Designing a minibinder for a Ligilactobacillus DUF1934 protein

How does a helical binder grip a sheet where greasy and charged side chains lie together? This site on the DUF1934 domain-containing protein from Ligilactobacillus mixes Ile, Tyr and Thr with Glu, Arg and Lys, so a partner must cover nonpolar surface without stranding charges away from water. All structures and binding effects described here are computed, and none has been measured.

Target: MTSQNEIPVKIHVETVHRQDGQKEEYAEDFDGRLIEIGETVYLRYEEELPENEHATVTFKIAGDEEVQLTRKLEHQKLHLTFKPGKRIPSRYQTPYGNIPVATFAGRMETVLEDDPRAGKLEIDYRLYNGDSLLGDYKIRLQFTA

Starting binder, 94 residues: NRIDRAVAELKLLAKKYLDKDEVEHLGDITREILENQGDPKAKAAAEKRFAIILKYIIDDLTDENATKLTKEIIAFAKKNGGTPEFIAMLRALQ

Predicted complex (target, then binder):
Amino acid sequence: MTSQNEIPVKIHVETVHRQDGQKEEYAEDFDGRLIEIGETVYLRYEEELPENEHATVTFKIAGDEEVQLTRKLEHQKLHLTFKPGKRIPSRYQTPYGNIPVATFAGRMETVLEDDPRAGKLEIDYRLYNGDSLLGDYKIRLQFTA
Amino acid sequence: NRIDRAVAELKLLAKKYLDKDEVEHLGDITREILENQGDPKAKAAAEKRFAIILKYIIDDLTDENATKLTKEIIAFAKKNGGTPEFIAMLRALQ
């Protein structure tokens, strides 16, 4: 077996969504994969959805400066970019067209550890469509190799 | 030399779509592939590593750009003696 950069990881994700006066909390564990390119860490896992649909989720963690979240389904792709304290244009592709959205991450913290490889990602962000606030969100992710 | 030119060609096509670190990393793997033409085991291992890394990279691109990049990389791989297994791995990303 040839050497590979891709390693298996256990991933725990908690999310909080605050939309239209409602709060929803989610927590799930995943068997995922990790690669590193330079100082950037990519985490990838599959979400199982009803009717045997899957969403592929990828977190691209570029130190504490930038995180990208891509969630891809058969006919949709959400690509969010987060930079601490900045409003960043992002993309939401649907079968009916691209919806322009923007993030504002009021808090973003990354911790990466070696031996064993492990990490933590915490993002508190708001999502906008133009001047309209769509909601407030929290992501709490932990992984261990 | 010929390997330097091929690596530069790969980097040039990749930087149209990818960031600096991604381009450099793919370039390093490309050099490893080309330098190991006489060592089939080392070459195949590097080719597999290239395909795995590309899988992650293209998910961050638009579908249009992922298709364009993957097609260009397949053409590059065929031009530079990529194994049939490598070409198959790259096609599976489409």

The binder meets the target mainly through helices 2 and 3. Each trial edits the best binder so far, called the parent sequence, and is compared with it.

What does Glu22Gln do? In helix 2, Glu22 hydrogen bonds to target Tyr42 and forms a salt bridge with target Lys60.

Prediction: Modelled affinity is about the same, and the edit is not kept. Gln22 retains the hydrogen bond without the salt bridge, and binder Asp60 gains a bond to target Tyr42. The negative charge appears dispensable.

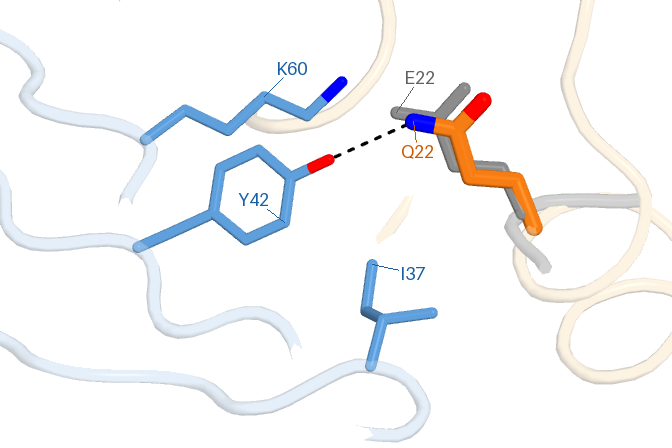
Glu22Gln, with the old side chain gray, the new one orange, and target Ile37, Tyr42 and Lys60 blue. Throughout, dashed lines are the polar contacts of just the one model drawn; a bond that most other predictions lack is treated as absent in the text.

What about Ile52Thr, where helix 3 rests against target Glu6?

Prediction: Binding is expected to hold steady, and the parent sequence stays. The smaller threonine only grazes Glu6, while binder Asp59 gains a salt bridge to target Lys72. The original packing may contribute little.

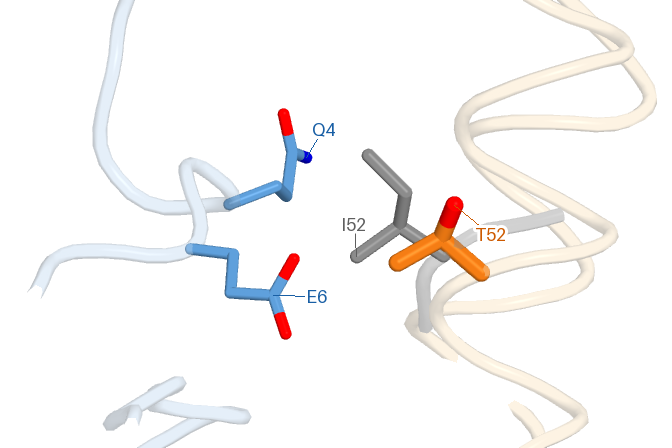
Ile52Thr beside target Gln4 and Glu6.

How does Lys48Gln fare? This helix 3 lysine has no lasting contact with the target.

Prediction: Predicted affinity hardly moves, so the edit is dropped. Glutamine finds no partner either.

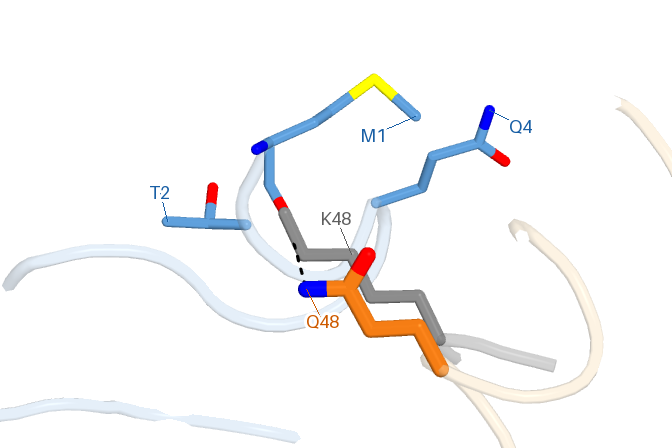
Lys48Gln with target Met1, Thr2 and Gln4.

And Ala45Leu, at another helix 3 position that makes no regular contact?

Prediction: Computed binding is essentially unchanged, and alanine stays. Even the larger leucine does not engage the target, suggesting that the position lies outside the interface.

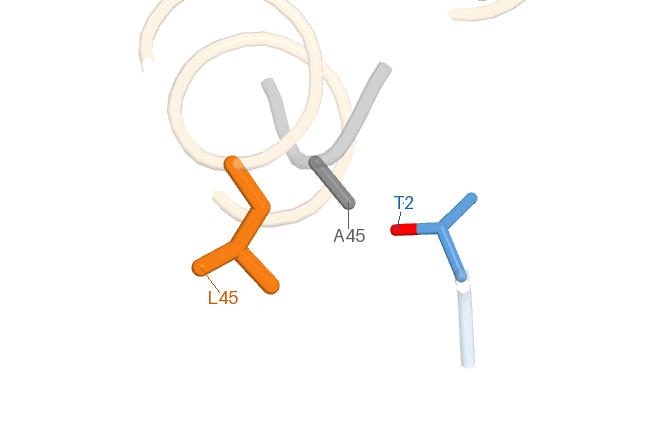
Ala45Leu with target Thr2.

What follows from Asp21Glu? In helix 2, Asp21 only brushes target Ile37.

Prediction: The edit is predicted to boost binding and enters the parent sequence. Glu21 lightly touches target Ile37, Gly38, Glu39 and Thr40. Its extra methylene may bring the carboxylate within reach of this turn, though such faint contacts are only a partial explanation.

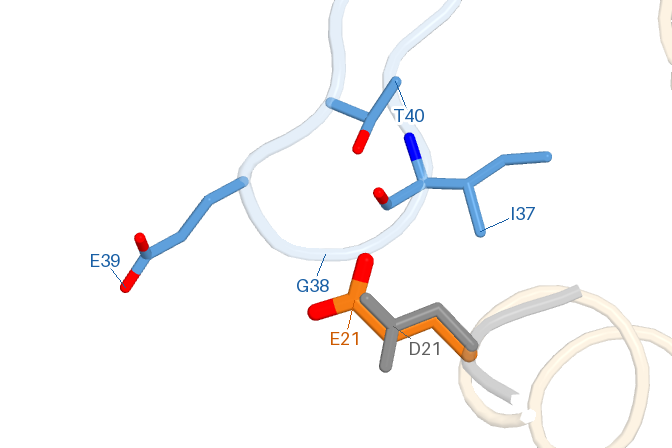
Asp21Glu near target Ile37, Gly38, Glu39 and Thr40.

What if Glu22Ile replaces the polar partner of target Tyr42 and Lys60 with a hydrocarbon?

Prediction: Predicted affinity stays level, and the edit is set aside. Ile22 leans on target Ile37, binder Ile53 shifts from target Ile35 to Ile37, and binder Asp19 loses its salt bridge to Lys60. Nonpolar packing may offset the lost polar bonds.

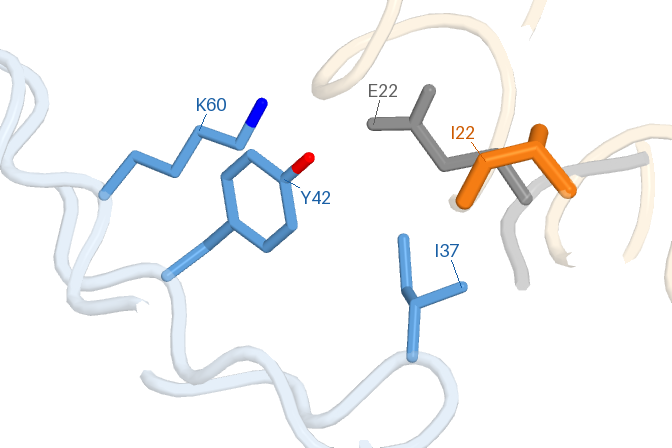
Glu22Ile with target Ile37, Tyr42 and Lys60.

What does Arg49Thr + Tyr56Gln + Asp59Tyr do in helix 3? Arg49 touches target Asn5. Tyr56 hydrogen bonds to target Glu6 and nestles against Ile35, Tyr42 and Arg44. Asp59 pairs with target Arg44, hydrogen bonds to Thr58 and has a backbone hydrogen bond with Lys77.

Prediction: Predicted affinity is far lower, and the set is discarded. The binder has no reliable placement, so new contacts cannot be read. Losing both aromatic packing and a salt bridge is a plausible cause, but no single edit can be blamed.

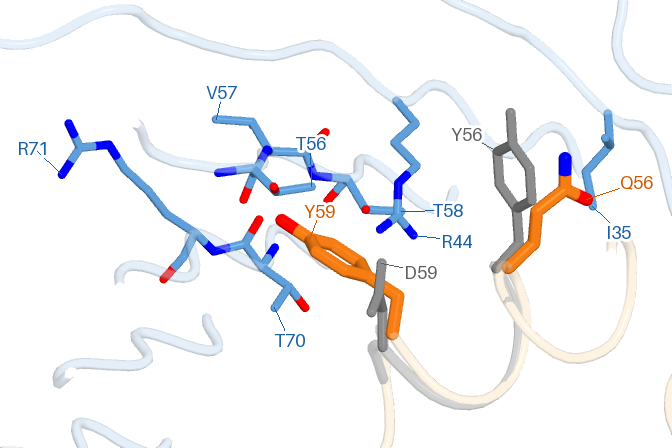
Tyr56Gln + Asp59Tyr laid onto the parent sequence's pose, near target Ile35, Arg44, Thr58 and Thr70.

How does Asp19Leu affect binding? This loop aspartate forms a salt bridge with target Lys60.

Prediction: It is predicted to diminish binding, so Asp19 stays. Leucine scarcely reaches Lys60 and cannot pair with its charge. Since the bridge also vanishes with Glu22Ile at no net cost, a greasy side chain may itself suit this loop poorly.

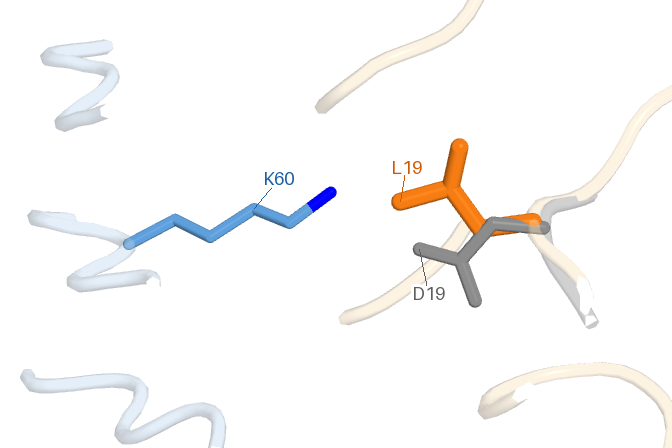
Asp19Leu beside target Lys60.

What does Tyr56Met do alone? The tyrosine lies among target Glu6, Ile35, Tyr42 and Arg44, hydrogen bonding to Glu6.

Prediction: Predicted affinity is much lower, with no dependable bound arrangement, and tyrosine is retained. Methionine is nonpolar but flexible, and probably cannot replace a flat ring tipped with a hydroxyl.

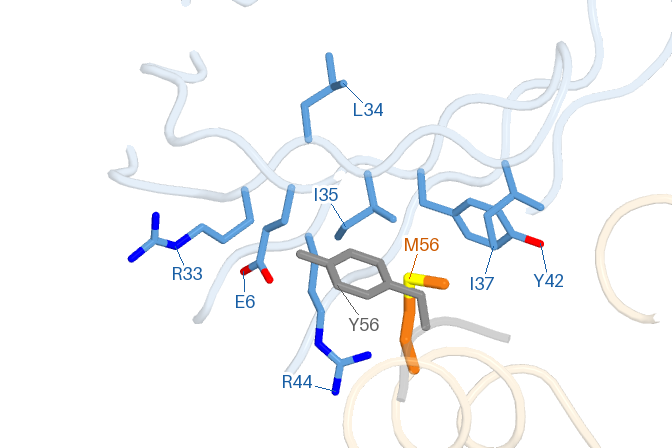
Tyr56Met among target Glu6, Ile35, Tyr42 and Arg44.

What if Glu22Lys reverses the charge that faces target Tyr42 and Lys60?

Prediction: The reversal is predicted to diminish binding and is not kept. The binder's placement becomes uncertain. Because uncharged glutamine and isoleucine are tolerated here, repulsion from Lys60 is a likelier cause than the missing salt bridge.

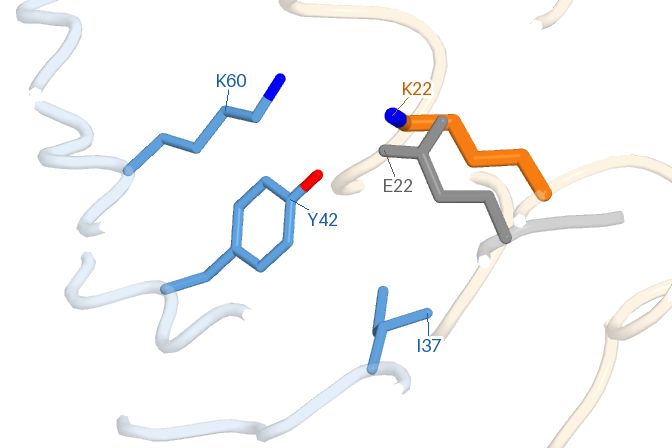
Glu22Lys with target Ile37, Tyr42 and Lys60.

How does Asp19Trp + Arg49Thr + Tyr56Phe fare? Asp19 pairs with target Lys60, Arg49 meets target Asn5, and Tyr56 lies on the sheet while bonding to target Glu6.

Prediction: These edits are predicted to diminish binding greatly and are dropped. No clear docking geometry emerges. Phenylalanine keeps the ring without the hydroxyl, which may matter, but either accompanying edit could also be responsible.

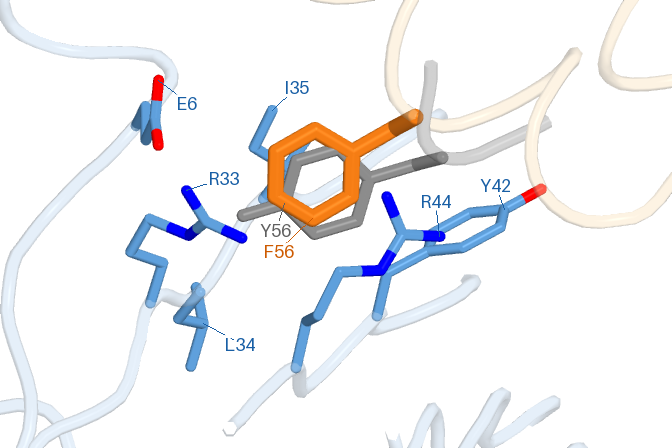
Tyr56Phe among target Glu6, Ile35, Tyr42 and Arg44.

What comes of Ile52Gln + Ile53Leu + Asp63Met? The isoleucines touch target Glu6 and Ile35 respectively, and Asp63 in helix 4 forms a salt bridge with target Lys77.

Prediction: Modelled affinity is similar, and the parent sequence stands. Gln52 hydrogen bonds to target Glu6, Leu53 meets target Ile37, and Met63 lies against target His75, Lys77 and Gln93. Binder Asp59 trades its bond to target Thr58 for a salt bridge with Lys72. Gains and losses may cancel.

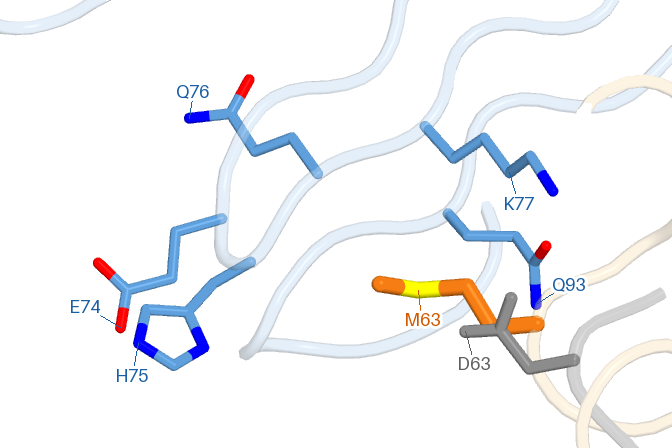
Asp63Met near target His75, Lys77 and Gln93.

What about Lys55Gly? In helix 3, Lys55 lies against target Arg44 and shares a backbone hydrogen bond with it.

Prediction: Little change in binding is predicted, and the edit is not carried forward. The backbone bond survives, which may explain why the side chain is expendable. Elsewhere, binder Asp63 gains a bond to target Gln93, while binder Asp19 and Leu61 lose their links to target Lys60 and Lys77.

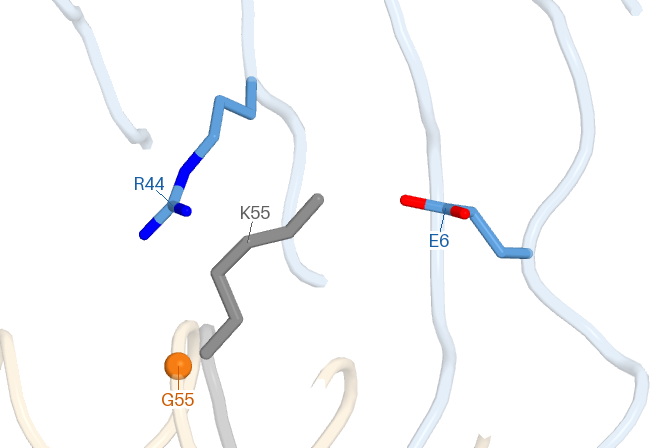
Lys55Gly beside target Glu6 and Arg44.

What does Asp19Tyr + Glu22Asp + His25Phe do? Both original acids pair with target Lys60, Glu22 also bonds to target Tyr42, and His25 in helix 2 rests on target Ile37.

Prediction: Predicted affinity is far lower, and the edits are rejected. The complex cannot be modelled with confidence. Removing one acid, shortening another and adding bulky rings may disturb the fit around Lys60, though the effects cannot be separated.

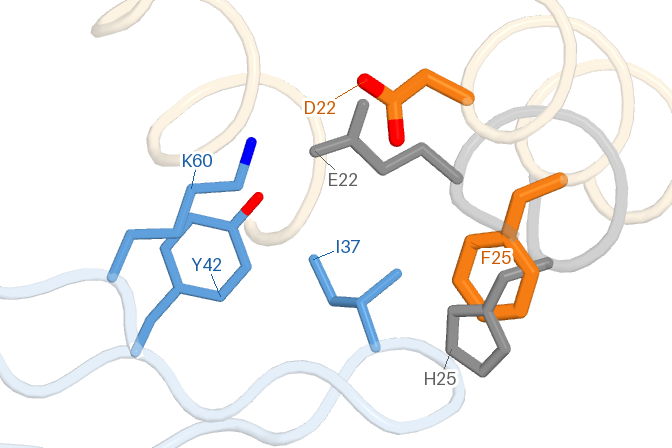
His25Phe + Glu22Asp with target Ile37, Tyr42 and Lys60.

How does Asp60Phe fare at the end of helix 3? In the parent sequence, binder Asp60 has a backbone hydrogen bond with target Arg91.

Prediction: The edit is predicted to boost binding greatly and joins Glu21 in the parent sequence. The ring settles against target Tyr42, Thr58, Phe59, Lys60, Gln68, Leu69, Thr70 and His79. Many of these are polar, but threonine methyls and the stems of lysine and glutamine offer nonpolar surface. Burying it probably outweighs the losses elsewhere, which include the salt bridge from binder Asp63 to target Lys77.

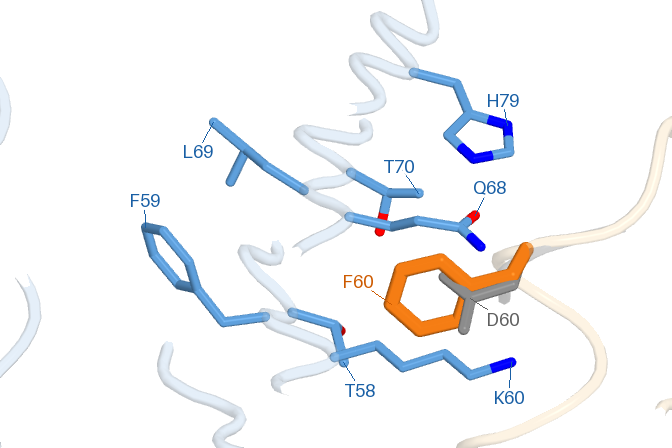
Asp60Phe with target Thr58, Phe59, Lys60, Gln68, Leu69, Thr70 and His79.

What follows from Glu22Tyr + His25Lys + Ile53Val? Glu22 bonds to target Tyr42 and Lys60, His25 touches target Ile37, and Ile53 spans target Ile35 and Ile37.

Prediction: The combination is predicted to diminish binding sharply and is not kept. All three new residues touch Ile37, Tyr22 hydrogen bonds to Tyr42 and Lys60, and Lys25 bonds to target Gln4. However, binder Asp19, Ile52 and Phe60 lose contact with target Lys60, Glu6 and Phe59 respectively. Added bulk and positive charge may unsettle the fit, but the contacts do not explain so large a drop.

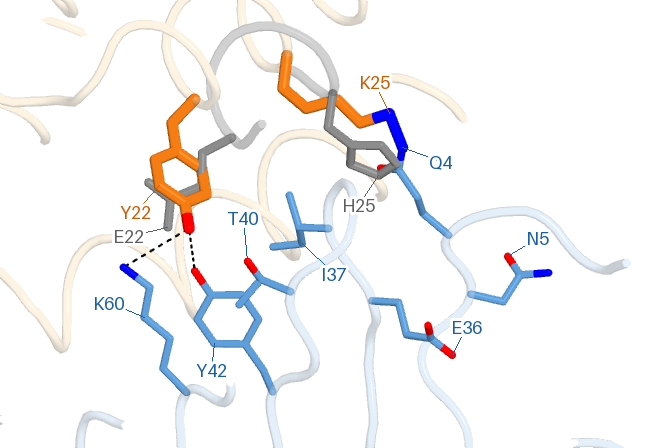
Glu22Tyr + His25Lys near target Gln4, Ile37, Tyr42 and Lys60.

What does Glu22Gln + Ile53Ala + Lys55Ser do? Glu22 engages target Tyr42 and Lys60, Ile53 covers target Ile35 and Ile37, and Lys55 now only skims target Arg44.

Prediction: Predicted affinity is higher, and all three edits are kept. Gln22 holds the Tyr42 bond, Ala53 makes only faint contact, and Ser55 bonds to Arg44 through both side chain and backbone. Binder Tyr56 and Asp59 gain contacts with target Thr58. Smaller side chains may let helix 3 seat more closely, though no edit can take the credit alone.

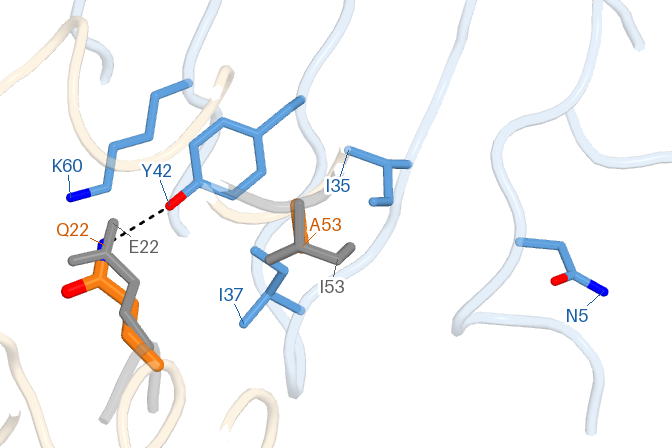
Glu22Gln + Ile53Ala with target Ile35, Ile37, Tyr42 and Lys60.

The best design overall carries Asp21Glu + Glu22Gln + Ile53Ala + Lys55Ser + Asp60Phe, and its predicted affinity is far higher than that of the starting binder.

Final binder: NRIDRAVAELKLLAKKYLDKEQVEHLGDITREILENQGDPKAKAAAEKRFAIALSYIIDFLTDENATKLTKEIIAFAKKNGGTPEFIAMLRALQ

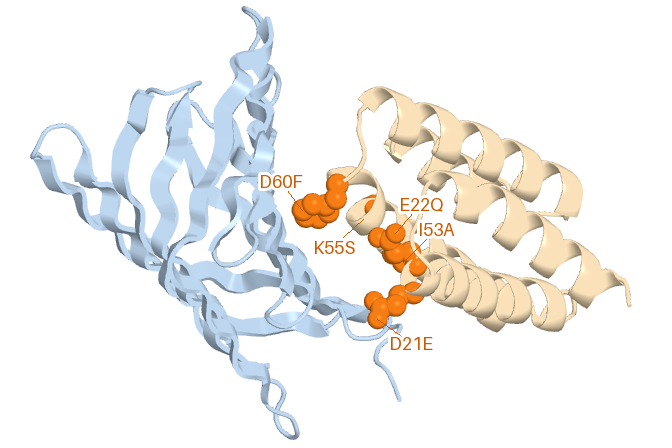
The whole final complex, with the target pale blue, the binder pale orange and side chains that differ from the start as orange spheres.

What does this target want from a binder? The predictions favor two aromatic anchors on helix 3: Phe60 on the sheet around target Thr58 and Thr70, and Tyr56 between target Ile35 and Arg44, hydrogen bonding to Glu6. In the best model, binder Ser55 and Asp59 supply polar partners for target Arg44, although neither is tested alone. On helix 2, the predictions favor glutamate at 21, which ends up bonding to target Thr40 and the Glu39 backbone, and accept glutamate, glutamine or isoleucine at 22. Binder positions 45, 48 and 52 tolerate the edits tried.

The predictions argue against methionine in place of Tyr56, leucine in place of Asp19, and a positive charge at binder position 22 beside target Lys60. They also caution against judging an edit by its new hydrogen bonds alone, since the largest predicted gain comes from laying one ring on the sheet.